# Mutating a minibinder against a DUF6602 protein

The target is a DUF6602 domain-containing protein from Dehalococcoidia.

Target sequence: MEVRQYYKNVQKKILVQRDIIRSLLKDPKVIGDYYEAIIVDAVRESISEYFSARRGVILAEDGQASRECDIIVYSAAEYGPLFLSGDMIVINPDAVRCVIQVKGTINTENLKDAIANLNAVNRLRPGIWKLIVGFKTSIAYETLLRICAESCCVNGIFVFSSTNRYEKEEISTQMQKFVELLKMIAAPTMYQRKDAGEYVATKVSGEGKVEGVPFAEWEKPLT

Starting binder: RRTVDFIFFFLGDDEDYAFFKFEDDGRRRYAVSFSDDDGSYLVIFDDLDDALAFLRARLRLRR

Modelled complex:
């Protein structure tokens, strides 16, 4: 089985789990907790043992704090949390590698709320990777890209399916790209880990050309 | 200097596309990367609308 097909199957499994949870439960907070648990498991399988992933709050020494973050990826080997009880932490921004907000179905309202949450994280430390994961989206992919690209703080968004009738129902292999990004940013490898805003896409290379449209400026990627 | 501050990956069955927002000496620019039989490409735009239109056109042409 090819790696690409493996991640397609993982993505299908996660979407089935989401649907099962939604069919069995009615309390939005309980449903949301299970959605986060599904994504936390995938995150923990993707990051090195030098990192941990938990729900919690980021608290700076000057008293500034984030809102509650669904998933905080932090360096357990270098920093102890200020507080750890079960599945929740309070942790210093310097220890935090990545924050992930999880949505069952993305719409404009909850997307903007996730962005506002991540903006608070960005104010504490801009170098923290700030990601959004959605099992499904009710808004078009172009609209997702526009809203996120116009934000000051979101570094990436990954969705696994669409309920928008003008889009493909399932976006193949976004789970693969989510996992690949996590492995890069939270790995003990020889690759130098980079903060958000310093990331240079390793899959972007070569000469580019605009085909049949008004020319955009051509530049070599990544120096 | 180029610093990428937003990434979105869009994968079809056969090809990978990536969308980037980056800053180039204080200017906000956008890029779409993709590959075909002739090589790998990075196309850079000054305008978000142009980048999104290019991405949309490429995805429809594959169908």

Every structure and effect on binding described here comes from computation, not experiment.

## Design 1: F6L

F6L shrinks a first-strand binder residue that nestles against target L145, C148 and V154 through I157. The variant's engagement with the target likely fades sharply. No reliable pose emerges, possibly because leucine cannot fill the space occupied by the ring. The starting binder remains the running best.

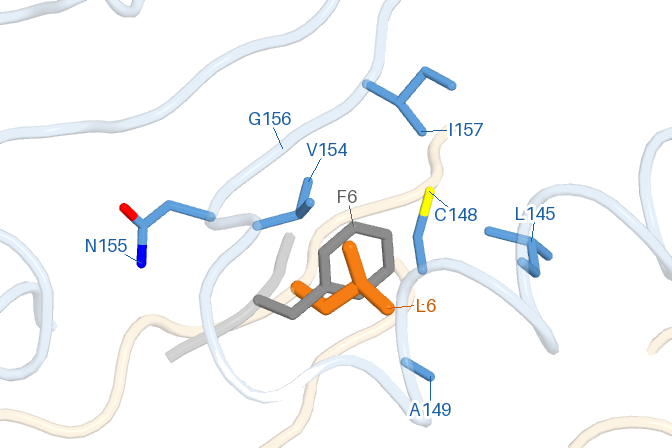
F6L overlaid on the earlier pose, with the old side chain gray, the new one orange, and target residues including L145, C148 and I157 blue. In every panel, a dashed line is a polar contact in that particular model; only those that persist from model to model count as bonds in the text.

## Design 2: F6L+L48I

F6L is paired with L48I, at a binder helix position touching target R146 and E150. The prediction for the pair: a large setback, so neither is kept. The binder's placement is again uncertain. F6L alone does similar damage, leaving the effect of L48I unknown.

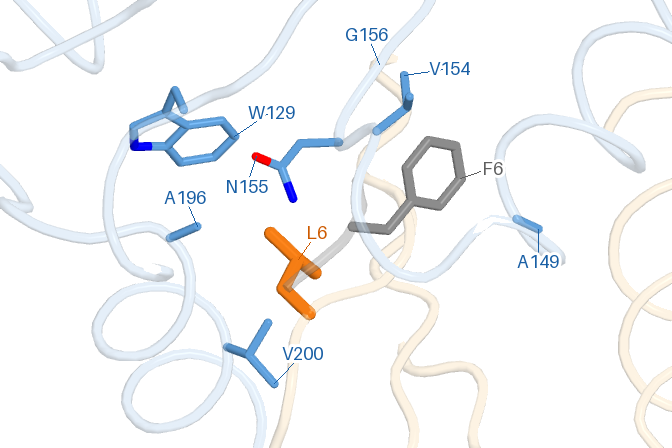
F6L with target residues including W129, V154 and N155.

## Design 3: V4F+S40Y

Two binder strand residues become aromatic: V4, which grazes target G197, and S40, which grazes target E207. Engineered into the running best, these mutations are predicted to loosen binding greatly, and both are dropped. No dependable complex forms. The added bulk may not fit, though such faint original contacts explain little.

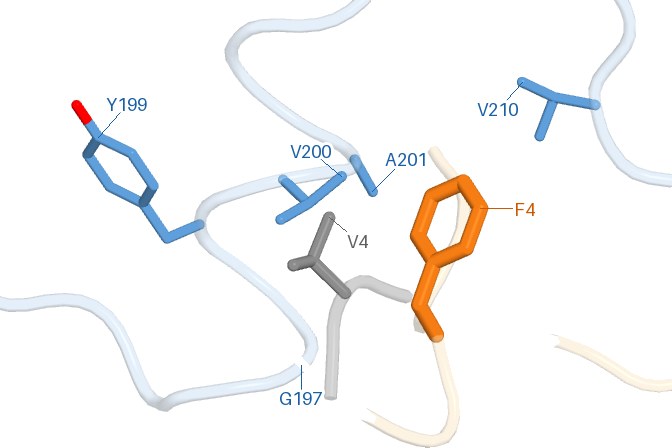
V4F near target G197, Y199 and V200.

## Design 4: L11E+L42V

Binder L11, lying against target T173 and K177, becomes acidic, while binder L42, against target V204, gets shorter. The predicted effect on binding is favorable, and this becomes the running best.

In a shifted pose, E11 hydrogen-bonds to target S172, including its backbone, and V42 has no lasting contact. Binder L48 gains target A149, while binder F8, G12 and D13 lose their links to target Q174, R4 and K8, respectively. A carboxylate plausibly suits this polar patch better than leucine, but neither mutation is tested alone.

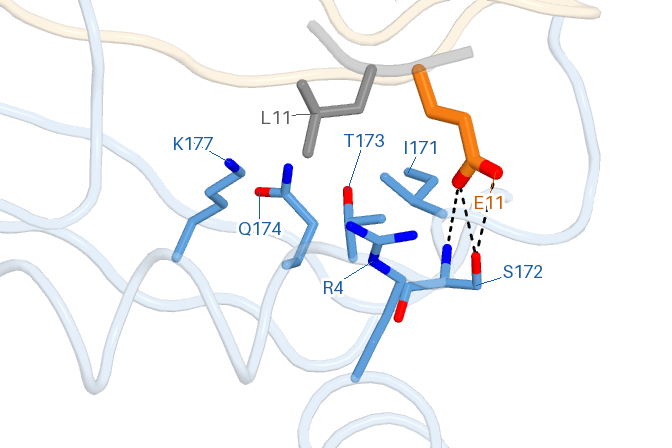
L11E beside target S172, T173 and K177.

## Design 5: L48D+R62W

L48D puts a charge where the binder touches target R146, A149 and E150, and R62W replaces a loop residue with no regular partner. Engagement with the target likely weakens, so the running best stands. The pose moves and W62 reaches target Y141, but D48 sits near target E150. Repulsion between the acids, with the loss of leucine packing, may outweigh the new contact.

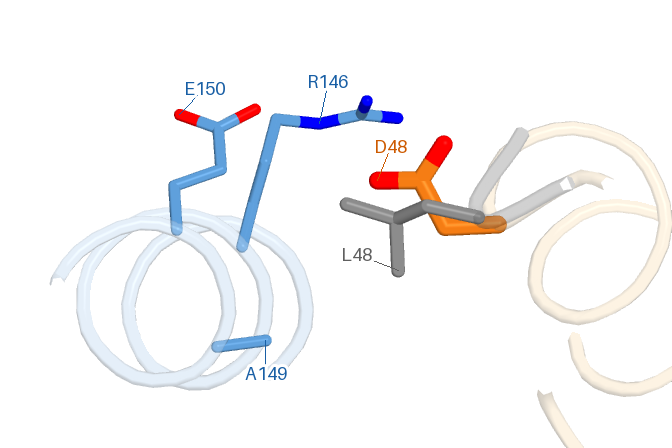
L48D beside target R146, A149 and E150.

## Design 6: F9D+L52Y

Binder F9 rests on target F158 and K177, with a backbone hydrogen bond to Q174. Binder L52 meets target E142, L145 and R146. The computed verdict on F9D+L52Y: a major setback, and it is discarded. The binder cannot be placed reliably. Aspartate may be a poor partner for the target's aromatic ring, or tyrosine may crowd its helix.

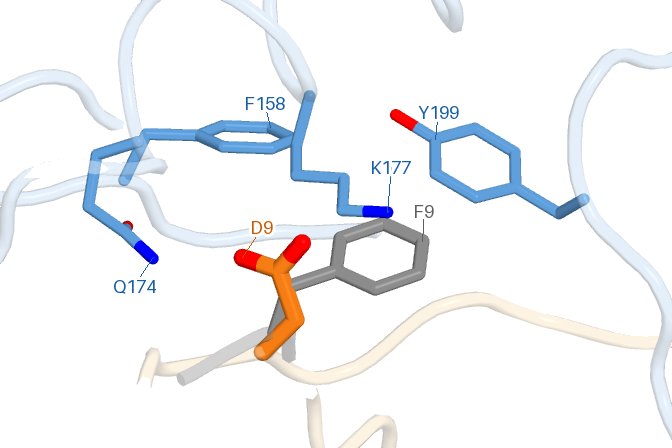
F9D overlaid on the earlier pose, near target F158, Q174 and K177.

## Design 7: D5T+I7Q

Binder D5 and I7 both hydrogen-bond through their backbones to target N155. Built into the running best, D5T+I7Q is expected to roughly preserve binding, and it is not carried forward. Both bonds survive a shift in pose, Q7 adds a backbone bond to target I157, and binder F9 leaves target F158. Backbone pairing probably explains the tolerance for different side chains.

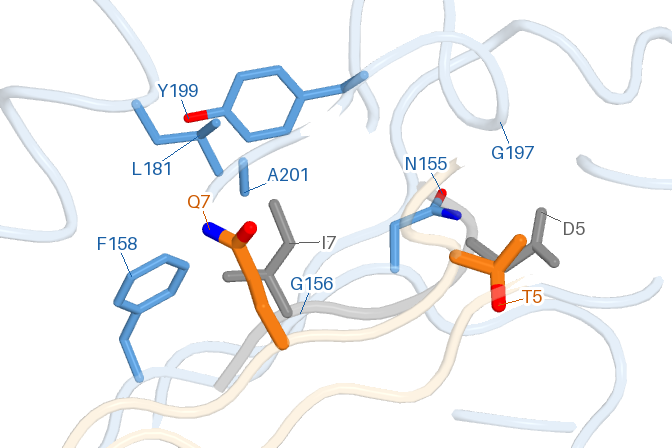
I7Q and D5T with target residues including N155, G156 and F158.

## Design 8: F20H+L48G

Binder F20, now against target F215, becomes histidine. Binder L48 loses the side chain that meets target R146, A149 and E150. The modelled effect on binding is strongly detrimental, and the pair is dropped. No trustworthy pose results. Both mutations remove hydrophobic surface, and glycine may also destabilize the helix, so either could be responsible.

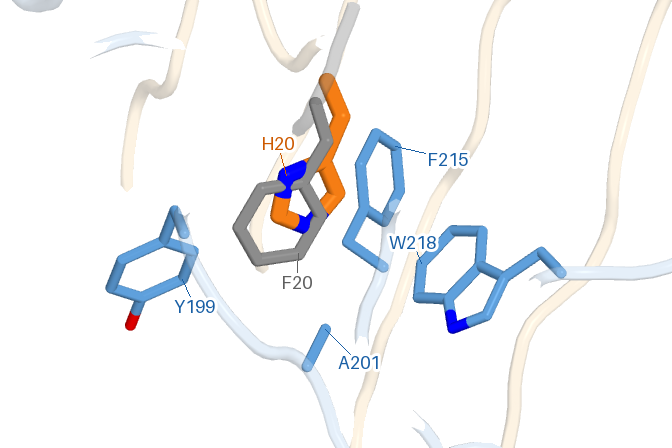
F20H near target F215 and W218.

## Design 9: S40P+D49E

S40P alters a binder position with no persistent target contact, and D49E lengthens an acid that forms a salt bridge with target R146. Engagement with the target likely intensifies, and both mutations join the running best.

The pose shifts, with P40 still off the interface. E49 keeps the bridge but also approaches the like charges of target E142 and E150. These contacts do not explain the gain.

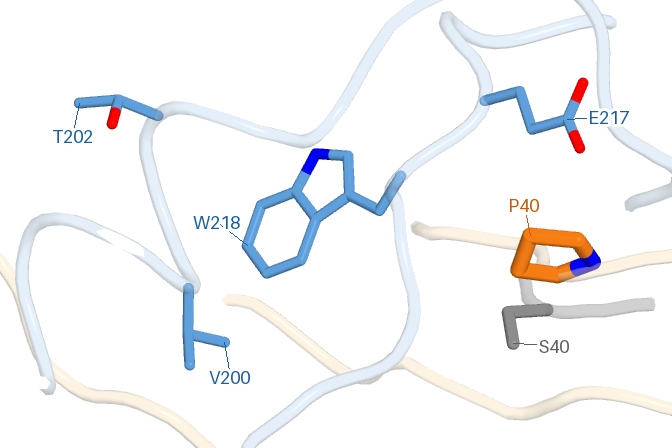
S40P with target V200, T202, E217 and W218.

## Design 10: E11F+F19Y

Binder E11 now forms a salt bridge with target K168 alongside its bonds to S172, and binder F19 covers target L145 and A149. The forecast for E11F+F19Y: a severe setback, leaving the running best unchanged. There is no credible pose to inspect. Phenylalanine cannot make glutamate's polar bonds, and the hydroxyl of Y19 may suit its nonpolar patch poorly.

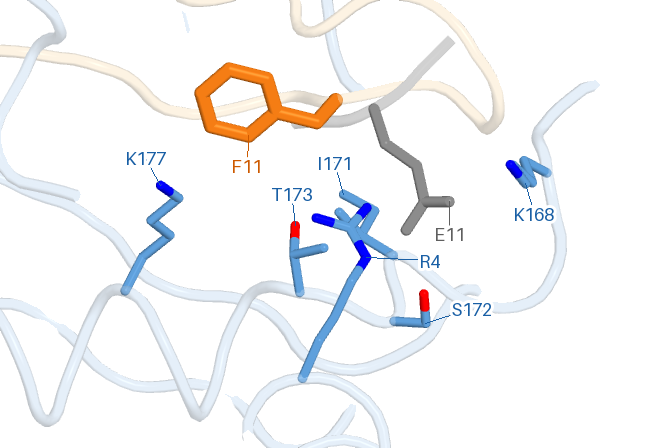
E11F overlaid on the earlier pose, near target K168, S172 and T173.

## Design 11: F20Y

F20Y adds a hydroxyl to a binder ring that now leans on target W218. Introduced into the running best, it is predicted to loosen binding and is not kept. Y20 holds no stable target contact, suggesting that the hydroxyl is hard to accommodate against this aromatic surface.

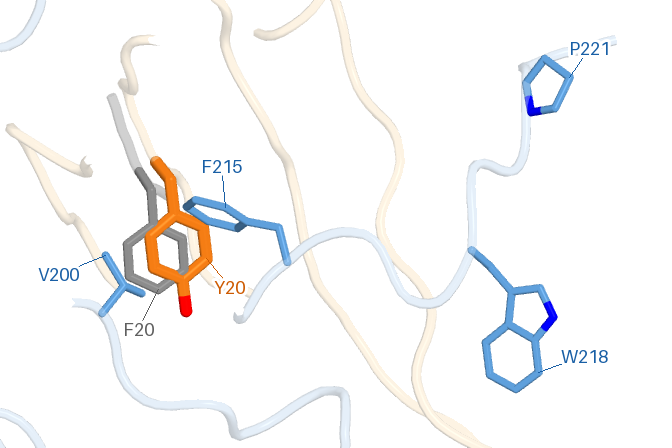
F20Y near target F215, W218 and P221.

## Design 12: R2H+F6I

Binder R2 only brushes target A201, whereas binder F6 sits among target L145, C148, A149 and V154 through I157. The computed effect of R2H+F6I on binding is highly unfavorable, so it is set aside.

H2 skims target W218 through P221. I6 makes a backbone bond to target N155 but retains none of the ring's packing, and binder E11 loses its bridge to target K168. Together with F6L, this suggests that a smaller aliphatic side chain cannot replace the ring, although R2H may contribute.

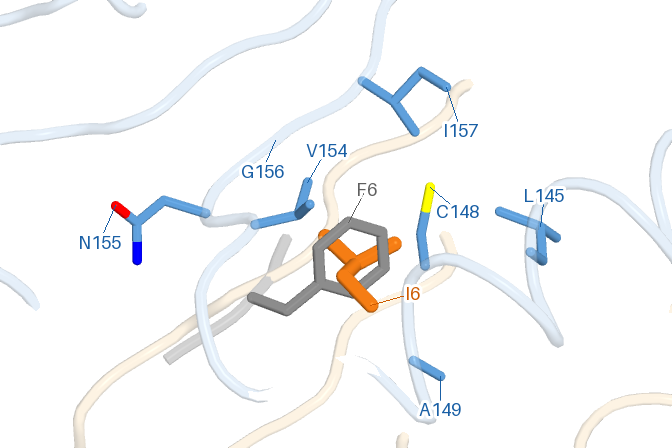
F6I among target L145, C148, V154 and I157.

## Design 13: F8M

F8M swaps a binder ring touching target L145 and I157 for a flexible thioether chain. Engagement with the target likely strengthens, making this the running best.

M8 keeps both partners and adds target Y141 and L144, perhaps because methionine can bend to follow the hydrophobic surface. As the pose adjusts, binder E49 moves away from the like charge of target E142, and binder L48 leaves target R146 and A149.

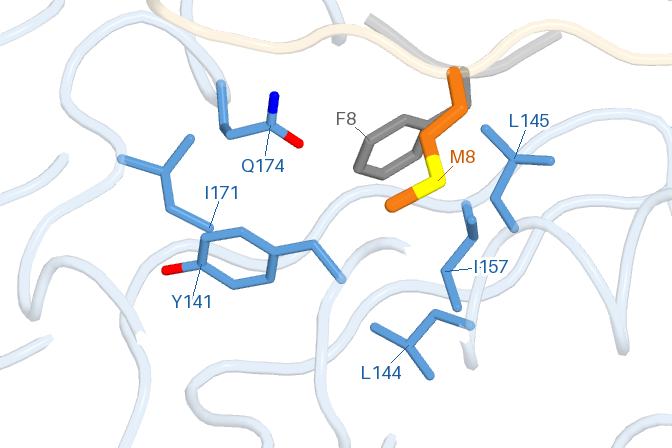
F8M among target Y141, L144, L145 and I157.

## Design 14: D16E+L61W

Binder D16 forms a salt bridge with target R4 and touches T173, while binder L61 has no consistent partner. The predicted result of D16E+L61W: a neutral change, which is not adopted. E16 adds a bridge to target K177, and W61 meets target Y141 and E142. Binder M8 and L52 lose those same two residues, respectively, so gains and losses may cancel.

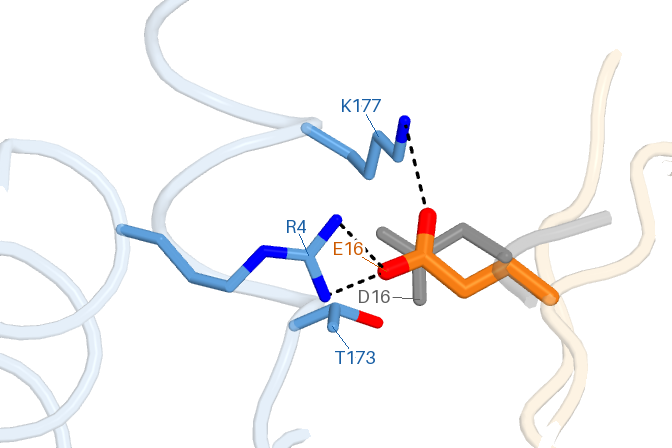
D16E beside target R4, T173 and K177.

## Design 15: F9L+Y41E

F9L removes the binder ring lying against target F158 and K177, and Y41E charges a position in glancing contact with target K209 and V213. Added to the running best, the pair is expected to loosen binding substantially and is dropped. In the shifted pose, L9 retains target K177 and the backbone bond to Q174 but loses F158, while E41 just reaches target L222. Lost aromatic packing is a plausible cause, though Y41E cannot be excluded.

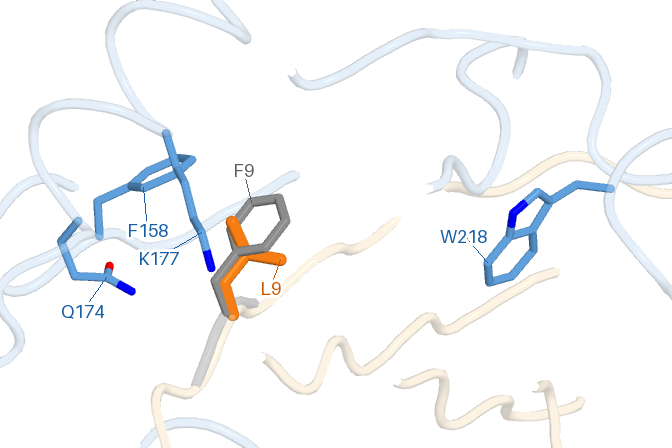
F9L near target F158, Q174 and K177.

## The overall best: F8M+L11E+S40P+L42V+D49E

Design 13 is the overall best, with a confidently modelled interface and far better predicted binding than the starting binder.

Final sequence: RRTVDFIMFFEGDDEDYAFFKFEDDGRRRYAVSFSDDDGPYVVIFDDLEDALAFLRARLRLRR

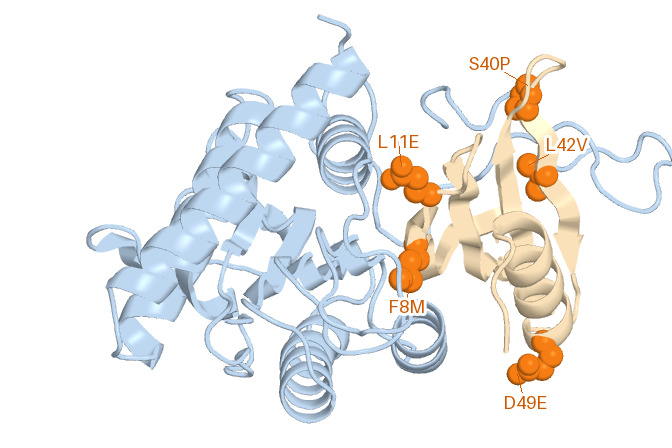
The final complex, with the target pale blue, the binder pale orange and the mutated side chains as orange spheres.

## What this target wants

The predictions favor a first binder strand that pairs with the backbone at target N155 and supplies well-fitted hydrophobic side chains. The clearest preferences are phenylalanine at binder position 6, against target L145, C148 and I157, and methionine at 8, reaching target Y141 and L144. Positions 5 and 7 bond through their backbones and tolerate the polar replacements tried.

Elsewhere on the binder, phenylalanine is favored over tyrosine at 20, beside target W218. Paired mutations suggest, less firmly, keeping phenylalanine at 9 for target F158 and glutamate at 11 for target K168 and S172. The favored helix carries L48 and L52 for packing, with E49 and R56 bridging to target R146 and E142.

The predictions argue against shrinking the binder's rings at 6 and 9, adding polarity at 20, or placing aspartate at 48 beside target E150. Variants with extra aromatic bulk at the interface's margins show no predicted gain, even when they make new contacts.